The target is a peptidoglycan-recognition protein from mosquitoes (Culicidae), a member of a family of innate immune proteins that recognize bacterial cell walls. The sequence shown may be just one domain of it.

Target sequence: MPTFGRIFVLVISLHAWTVLSQDSNGCPNIIKRAGWSASKSTNVTYQIKPVQYVVIHHTATQSCNEMPVCKEIVKSIQDQHQKNNQWSDIGYNFLIANGGNAYEGIGWHRVGAHTRGYNVKSIGIAFIGDFTKDLPSAKALRAVHKLLQCGVNMGELDKNYQLYGARQISATASPGKALYNELQEWDHYDSSPVL

The binder was a nanobody (VHH), numbered here sequentially along its chain and not by an antibody scheme.

Starting design: QVQLVESGGGLVQAGGSLRLSCTASGRTSSLSYMAWFRQAPGKEREFLATVKVSSGSTYYMDSVKGRFTISRDKGKNTVYLQMDSLKPEDTAVYYCTALEKIPPFEMYWGQGTQVTVSS

Here is the predicted structure of the unmutated complex.
């Protein structure tokens, strides 16, 4: 029985599968809504493209590294937003975990509920955790930069998009002082949102 | 308030052309963008094209780029969608939308106009 043929077929199948699943736009690993058992939206408002603004939040929850814990936190946030706030869905477009995965919230194509007065023209990205005193992990920071570039590459974000921390727009501590200080070093950071 | 009214839908043969219009009324000087979406039966509404009111700059989804053209008549507060080389897959209700210039960027929708492309 030829050992080479079986090993070769197995290796080719694995490499072909992984190559076919690779995102050519350089996106981070994104856990889709089904992957964290998202409930359906109760109402949908659609995003006009390309989106001009990004607003960075933190969830002010515990942080997480491992996917099972992170999925529970994302699902809990959706439940809170739908049940307690009576919103149509989770308010963030995406969430970023310290383990380096992104989680699809309401996604690229729908208007979120993350930043009063800015939802319609922005993508809201929340880091999972409280970043008042500490930064997100290096993996999380790399993931958000990949997500933003991916959004530009796909035409979801304007190539000249402007980026804000939520506290520049609303009366909130979000995304936390440590993370907010970091955002000010980012190329697309803008100090003067129209209010 | 702004009201949007689409027109120009109808039945057209595959390979044919159709021009949709969307006329804005009310406080139209407050608008920054006007755009077209469509929704096929059983599918989610999808973005097609946008025009920036101030500059006339346009953006298109890849699926319609080269076949559809968005344009604007500034004097009539009207945006057009010229649709060429139509396919049965383009059958949908077509919606106009517009955004205001400043926060909260109020978004307005028309009632839609039906486009049917026969084989």

The site consisted mostly of loops. One target stretch ran from Val44 to Gln52 and led into the strand residue Tyr53. Another included Arg110, Val111, Gly117, Tyr118, Val120 and Lys121. Met154, Gly155 and the C-terminal Val194 and Leu195 also belonged to the site. The starting nanobody met this surface with all three CDRs and part of its framework.

All structures and effects described here came from a structure prediction model, not from measurement, and real binding may differ.

## Variant 1: Ser29Phe + Met107Gln

Ser29Phe + Met107Gln came out ahead of the starting design in the prediction. Position 29, in CDR1, had no consistent contact with the target as either residue. In CDR3, Met107 had rested against target Ile48 and Val120, whereas Gln107 kept only Val120. Glutamine is nearly as long as methionine but ends in a polar amide, which may suit a spot close to exposed loop backbone. This variant alone could not separate the two mutations, and both were carried forward.

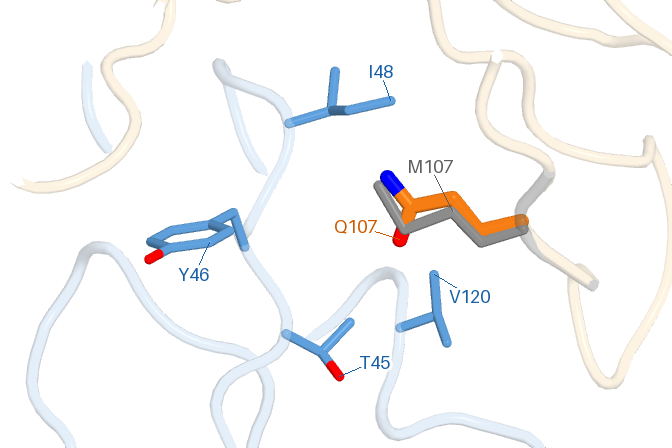
Met107Gln with target Thr45, Tyr46, Ile48 and Val120, showing the old side chain in gray, the new one in orange and target residues in blue. Only one of the repeated predictions is pictured each time, with dashes for its possible hydrogen bonds; the description keeps to bonds found in a majority of the models.

## Variant 2: Ser32Trp

With Ser32Trp in CDR1, predicted affinity was much lower than for the best design so far. Ser32 had only grazed target Lys121, while the tryptophan lay against both Gln52 and Lys121. CDR3 contacts shifted as well: binder Leu99 traded target Ile48 for Val120, Pro103 lost Tyr118, and Phe105 replaced Pro104 against Gly117. The large indole probably gained its contacts at the price of unsettling the neighboring loop.

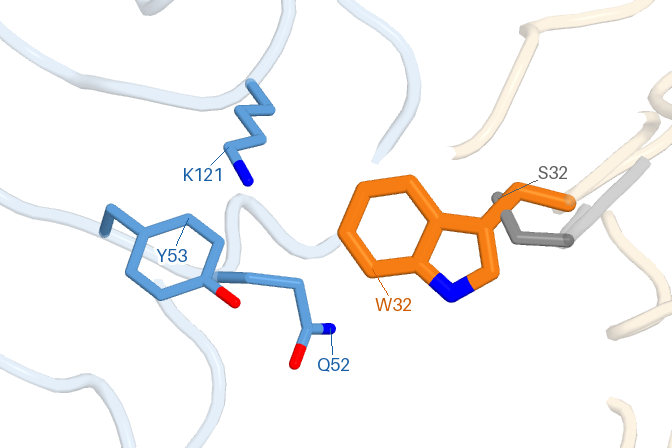
Ser32Trp with target Gln52, Tyr53 and Lys121.

## Variant 3: Pro103Trp

Pro103Trp, in CDR3, was predicted to bind worse. The proline had touched target Tyr118 and Val194. Tryptophan kept Tyr118 and reached Gly117 and Leu195, but gave up Val194, which binder Phe105 picked up. Binder Leu99 also gained target Val120. The patch is largely hydrophobic, so the broad, flat ring may have been a poor match in shape more than in chemistry.

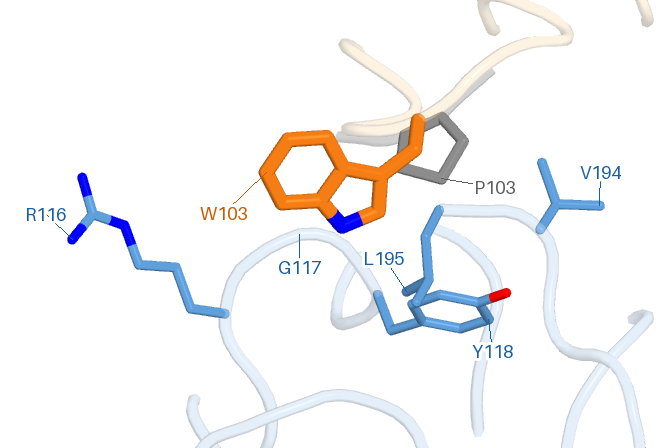
Pro103Trp with target Arg116, Gly117, Tyr118, Val194 and Leu195.

## Variant 4: Leu99Phe

Computed binding went down sharply with Leu99Phe. The CDR3 leucine had sat against target Ile48 and Lys121, and with phenylalanine there the model could not place the nanobody reliably. No new contacts could therefore be read. A plausible inference was that the space between these target loops could not take a rigid aromatic ring.

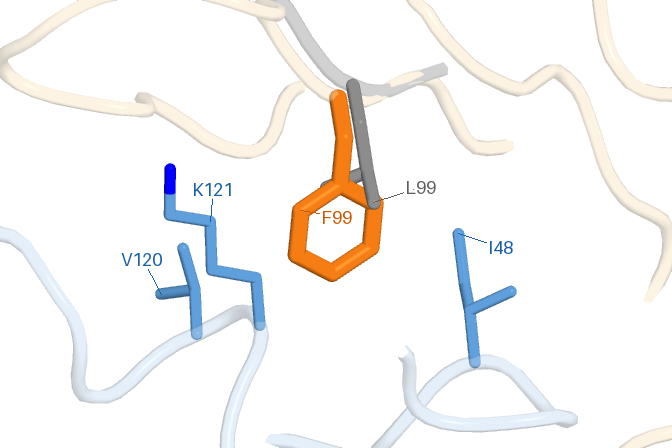
Leu99Phe with target Ile48, Val120 and Lys121.

## Variant 5: Pro104Leu

The predicted effect of Pro104Leu was strongly negative. Pro104 had lain against target Gly117, but the leucine found no lasting contact. Binder Pro103 also lost target Tyr118, and Leu99 left Ile48 and Lys121 for Val120. Proline restricts the backbone, and these wider losses suggested that it had been holding CDR3 in a shape that fit the site.

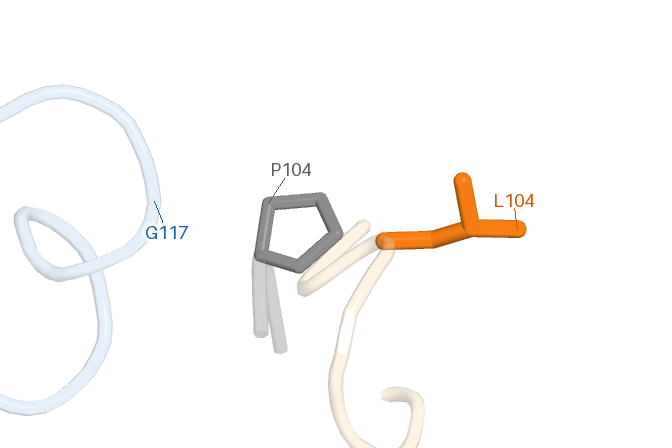
Pro104Leu with target Gly117.

## Variant 6: Tyr33His

Tyr33His, in CDR1, was predicted to bind better. Tyr33 had hydrogen-bonded to target Gln52 and leaned on both Gln52 and Lys121, whereas the histidine only brushed Lys121. The contacts did not explain the gain, though a smaller ring may have eased crowding beside these polar residues. The mutation was kept, making this the best design so far.

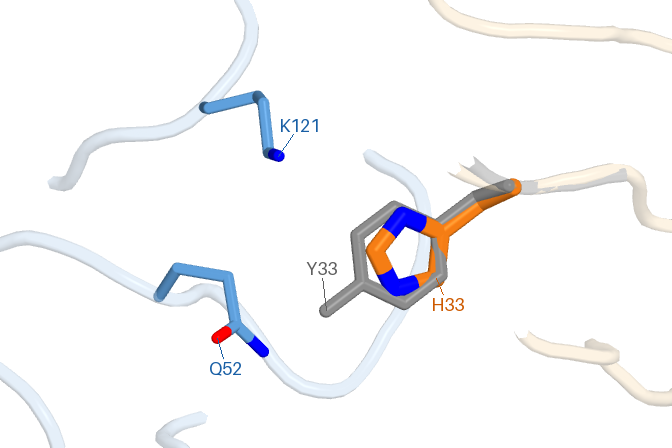
Tyr33His with target Gln52 and Lys121.

## Variant 7: Ser57Asn

Ser57Asn left predicted affinity about the same. Neither serine nor asparagine at this CDR2 position engaged the target consistently. Little change was to be expected from exchanging small polar residues outside the interface, and the serine stayed.

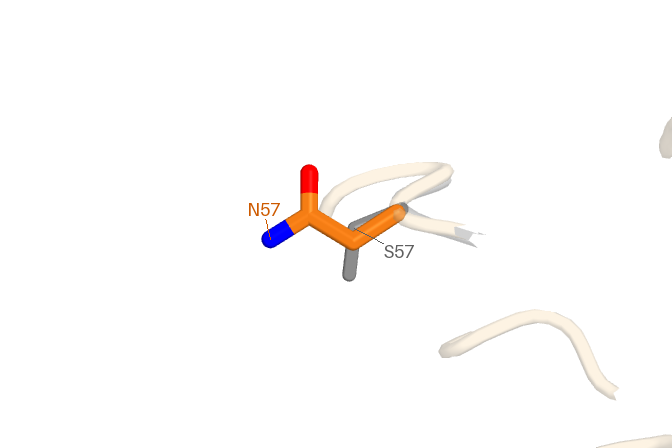
Ser57Asn, with no target residue near enough to be drawn.

## Variant 8: Gln107Met

Gln107Met, which restored the original CDR3 residue, came out behind in the prediction. In the best design so far, Gln107 touched target Val120 and formed a hydrogen bond with the backbone of Tyr46. Methionine kept Val120 and regained Ile48 but lost that bond, and binder framework residue Trp109 lost its contact with Tyr46. The amide's polar bond appeared to be worth more than the added hydrophobic contact. This also suggested that Met107Gln had contributed to the gain in variant 1.

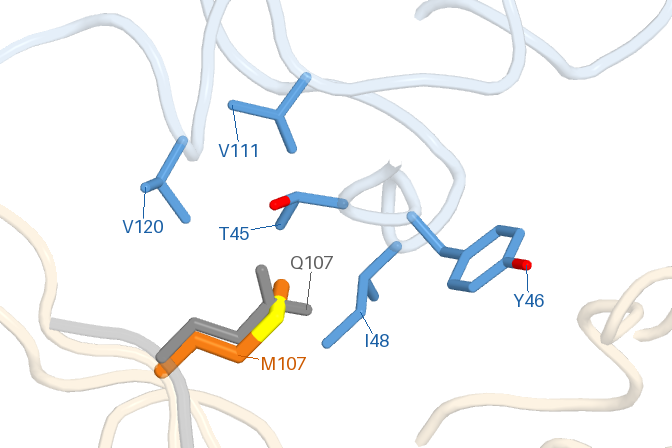
Gln107Met with target Thr45, Tyr46, Ile48, Val111 and Val120.

## Variant 9: Pro104Gln + Phe105Leu

Predicted affinity was far lower for Pro104Gln + Phe105Leu, both in CDR3. Gln104 did not keep the proline's contact with target Gly117. Phe105 had nestled among target Tyr53, Tyr118, Val120 and Lys121, while Leu105 touched only Gly117. Binder Pro103 lost target Tyr118 and Val194, and Gln107 lost Val120. Much of the loop thus seemed to have slipped, although the cost could not be divided between the missing proline and the missing aromatic ring.

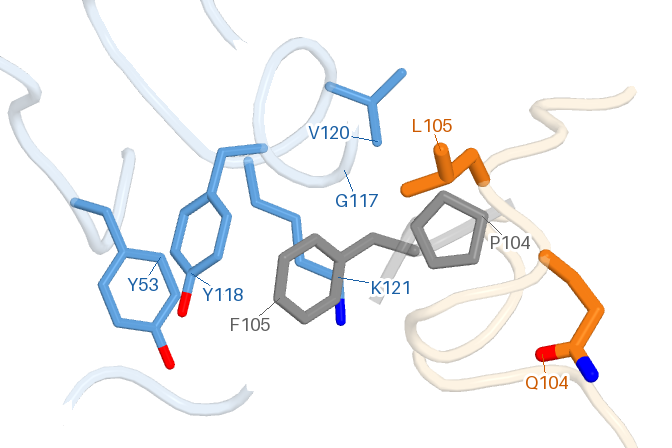
Pro104Gln + Phe105Leu with target Tyr53, Gly117, Tyr118, Val120 and Lys121.

## Variant 10: Tyr59Gln + Pro104Tyr

Tyr59Gln + Pro104Tyr fell far behind in the prediction. Tyr59, in CDR2, had covered target Lys49, Pro50 and Gly155, and Pro104 had met Gly117. The variant gave no trustworthy arrangement of the complex, so its contacts were unknown. The result fit the earlier losses on replacing Pro104, but Tyr59Gln may have contributed too.

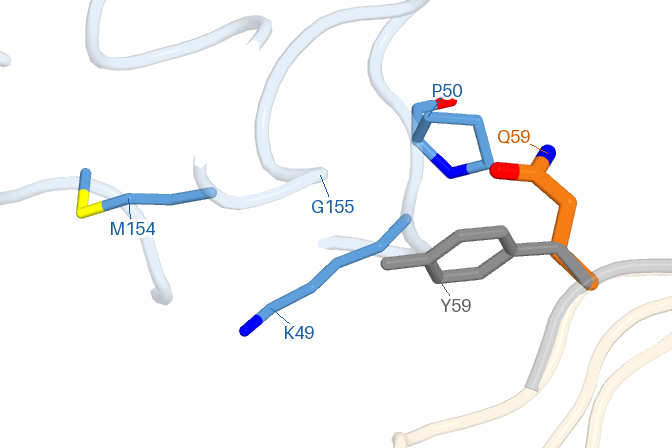
Tyr59Gln with target Lys49, Pro50, Met154 and Gly155, the variant superimposed on the earlier design's pose.

## Variant 11: Tyr59Val

The predicted effect of Tyr59Val was roughly neutral. Valine kept the contact with target Pro50 but no longer reached Lys49 or Gly155. Meanwhile, target Ile48 gained a contact from binder Gln107 and lost one from Phe47. The tyrosine's wider reach apparently added little over a small hydrophobic group beside Pro50. With no clear gain, Tyr59 was retained.

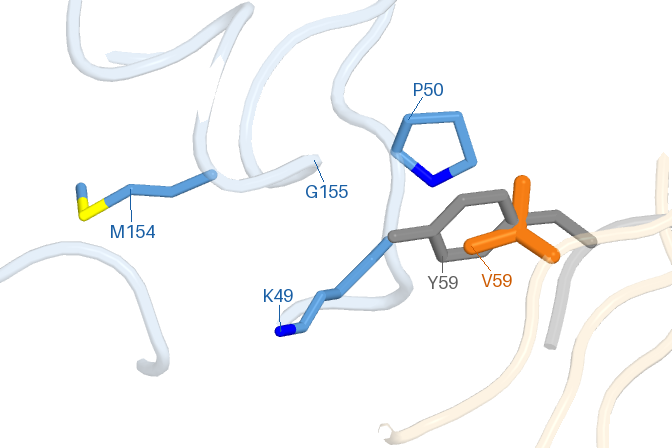
Tyr59Val with target Lys49, Pro50, Met154 and Gly155.

## Variant 12: Phe105Leu

Computed binding went down with Phe105Leu alone. Leucine kept target Tyr53, Tyr118 and Lys121 and formed a backbone-to-backbone hydrogen bond with Gly117, but it lost Val120. Binder Leu99 gained Val120, and Pro104 lost Gly117. An aromatic ring probably filled this tyrosine-lined spot better than leucine did. The drop was smaller than in variant 9, implying that Pro104Gln had added to the loss there.

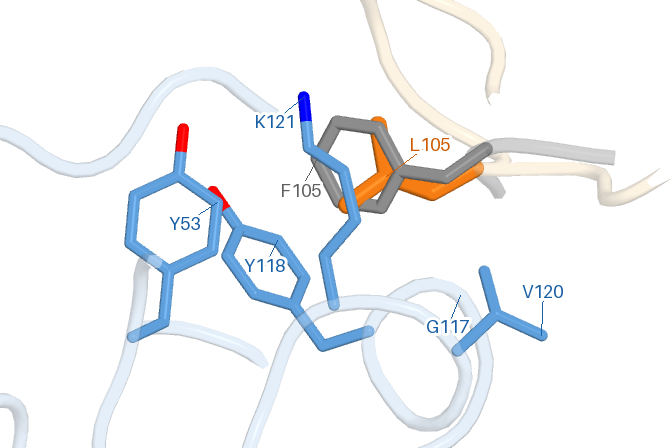
Phe105Leu with target Tyr53, Gly117, Tyr118, Val120 and Lys121.

## Variant 13: Pro103Ile

Predicted affinity was higher with Pro103Ile. Isoleucine kept the proline's contacts with target Tyr118 and Val194 and added Leu195. Elsewhere in CDR3, Leu99 gained target Val120, the Glu100 backbone hydrogen-bonded to Lys121, and Phe105 formed a backbone-to-backbone bond with Gly117. Binder Pro104 lost its contact with Gly117.

Tryptophan had also reached Leu195, but had let go of Val194. A compact, branched side chain seemed to fit the whole hydrophobic patch while letting the loop settle against the target. This became the best design so far.

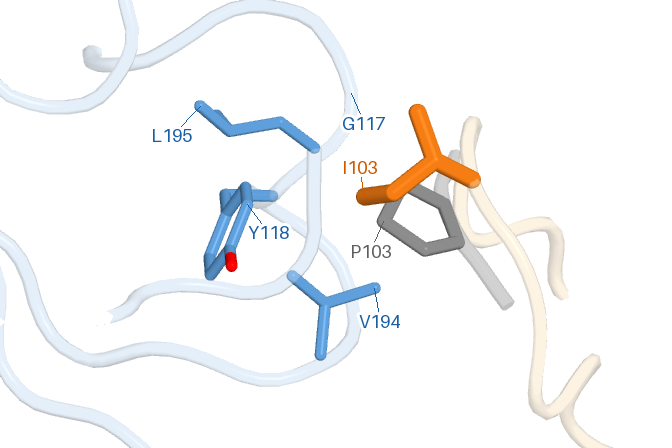
Pro103Ile with target Gly117, Tyr118, Val194 and Leu195.

## Variant 14: Thr97Phe + Leu99Met

Thr97Phe + Leu99Met, both in CDR3, was predicted to bind much worse. Phe97 touched target Ile48 as the threonine had. Met99 also kept Ile48 but lost Val120 and Lys121. Binder Ala35 and Thr50 came away from Ile48, and Ser32 lost a hydrogen bond to Lys121.

New contacts did not compensate: binder His33 met target Ile48, Phe105 met Val120, and Tyr59 hydrogen-bonded to the Gly155 backbone. The pair probably distorted the close-fitting pocket around Ile48, though neither mutation was tested alone.

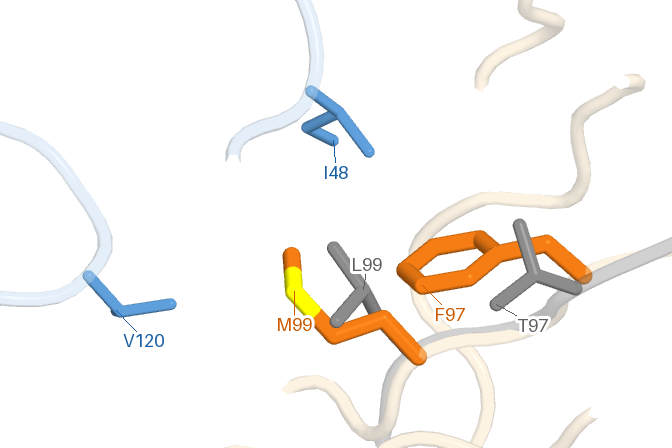
Thr97Phe + Leu99Met with target Ile48 and Val120, the old binder superimposed on the new pose.

## Variant 15: Thr50Arg

For Thr50Arg, in CDR2, the predicted effect was negative. Thr50 had touched target Ile48 and hydrogen-bonded to the backbone of Lys49. Arginine kept only the Ile48 contact. Binder Tyr59 also lost target Gly155, and Phe105 lost both its packing and its backbone bond with Gly117. A short hydroxyl side chain likely suited this spot better than a long, positively charged one beside a target lysine.

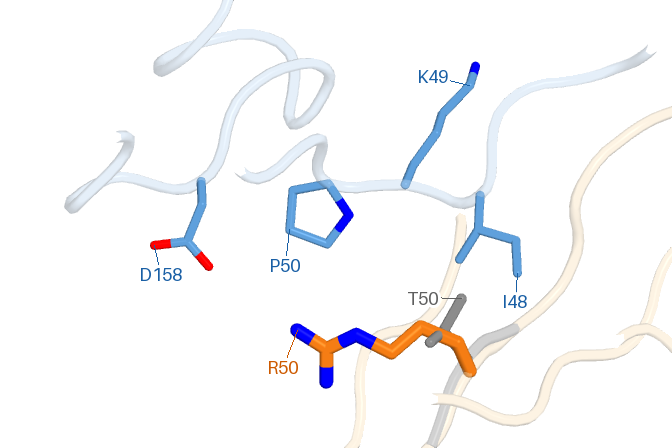
Thr50Arg with target Ile48, Lys49, Pro50 and Asp158.

## Variant 16: Gln107Met

Gln107Met, now on the design carrying Ile103, came out far behind in the prediction. Methionine again touched target Ile48 and Val120 while forfeiting the bond to the Tyr46 backbone. This time binder Thr50 lost both Ile48 and its hydrogen bond to the Lys49 backbone, and Leu99 lost Val120, although Ile103 gained Gly117. Losses in two backgrounds supported the inference that the glutamine helped hold this target loop in register.

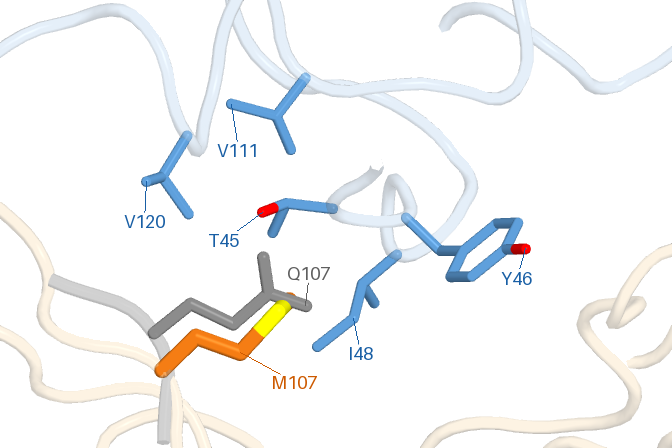
Gln107Met with target Thr45, Tyr46, Ile48, Val111 and Val120.

## Variant 17: Ile103Val

Computed binding was essentially unchanged by Ile103Val. Valine touched target Tyr118, Val194 and Leu195, just as isoleucine had. The branched hydrophobic shape they share seemed to matter more than isoleucine's extra carbon. Ile103 remained in place.

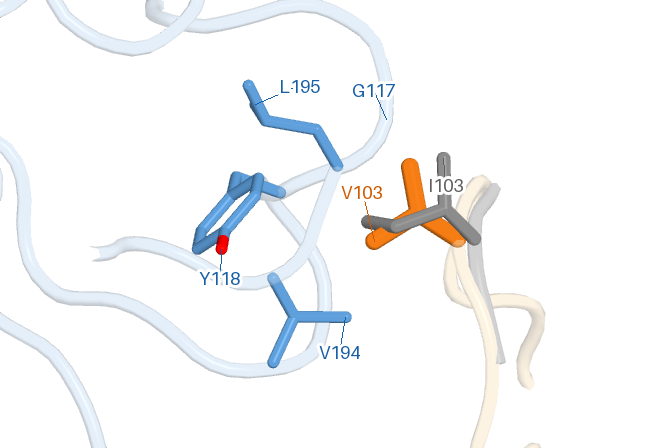
Ile103Val with target Gly117, Tyr118, Val194 and Leu195.

## Variant 18: Glu100Tyr

Glu100Tyr, in CDR3, made predicted affinity much lower. The Glu100 backbone had hydrogen-bonded to target Lys121, whereas Tyr100 made only glancing contact with it. Binder Thr50 also lost its bond to the target Lys49 backbone. Because the bond at position 100 came from the main chain, the side chain's role was probably indirect. Tyrosine may have shifted the loop, or the negative charge may have been useful near the lysine, though no salt bridge was seen there.

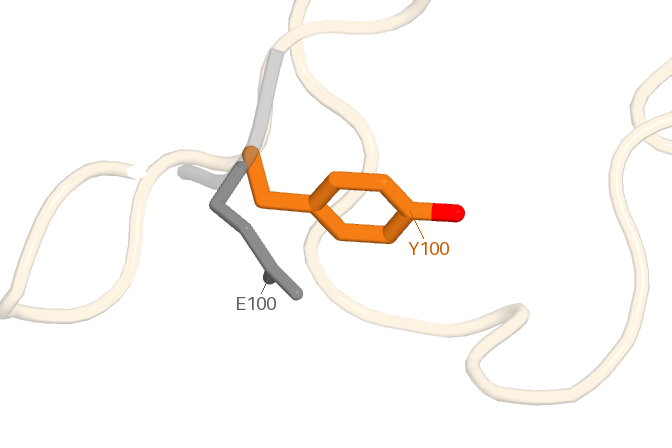
Glu100Tyr, with no target residue close enough to appear.

## The final design

The best design overall was variant 13, carrying Ser29Phe + Tyr33His + Pro103Ile + Met107Gln. It was predicted to bind far better than the starting design, and its interface was modelled with confidence.

Final design: QVQLVESGGGLVQAGGSLRLSCTASGRTFSLSHMAWFRQAPGKEREFLATVKVSSGSTYYMDSVKGRFTISRDKGKNTVYLQMDSLKPEDTAVYYCTALEKIIPFEQYWGQGTQVTVSS

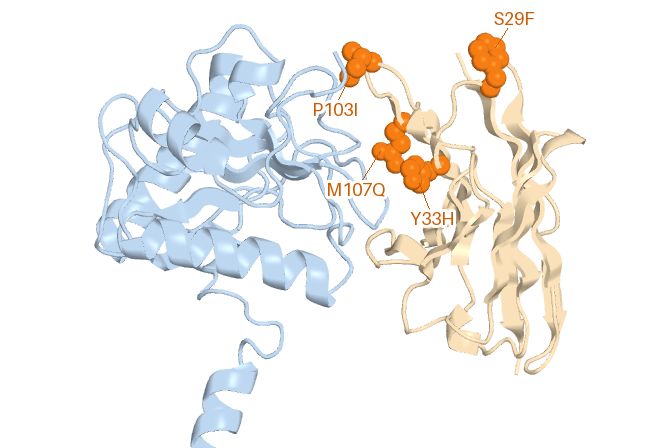
The whole final complex, with the target in pale blue, the binder in pale orange and side chains that differ from the start as orange spheres.

## What the predictions favored

The modelled interface centered on target Ile48, enclosed by binder Ala35, Phe37, Phe47, Thr50, Thr97 and Leu99. Binder Phe37, Glu44, Arg45 and Trp109 surrounded target Tyr46, and Glu44 formed a salt bridge with Arg110. These framework contacts were never tested by mutation. Along this target loop, the predictions favored polar side chains able to reach its backbone: glutamine at binder position 107 for Tyr46 and threonine at 50 for Lys49.

On the other side of the site, they favored leucine at 99 to span target Ile48, Val120 and Lys121, and an aromatic ring at 105 against Tyr53 and Tyr118. Position 103 did best with isoleucine or valine against target Tyr118, Val194 and Leu195. Pro104 and Glu100 were worth keeping, probably for the shape of CDR3. Near target Gln52 and Lys121, smaller residues were preferred, with serine over tryptophan at 32 and histidine over tyrosine at 33. Position 57 tolerated asparagine and 59 tolerated valine, while the value of Phe29 remained unresolved.

The predictions argued against large aromatic residues at 32, 99, 100 and 103, arginine at 50, methionine at 107, and the replacements tried for Pro104. Overall, they favored a close hydrophobic fit that left the hydrogen bonds to the target's loop backbone intact.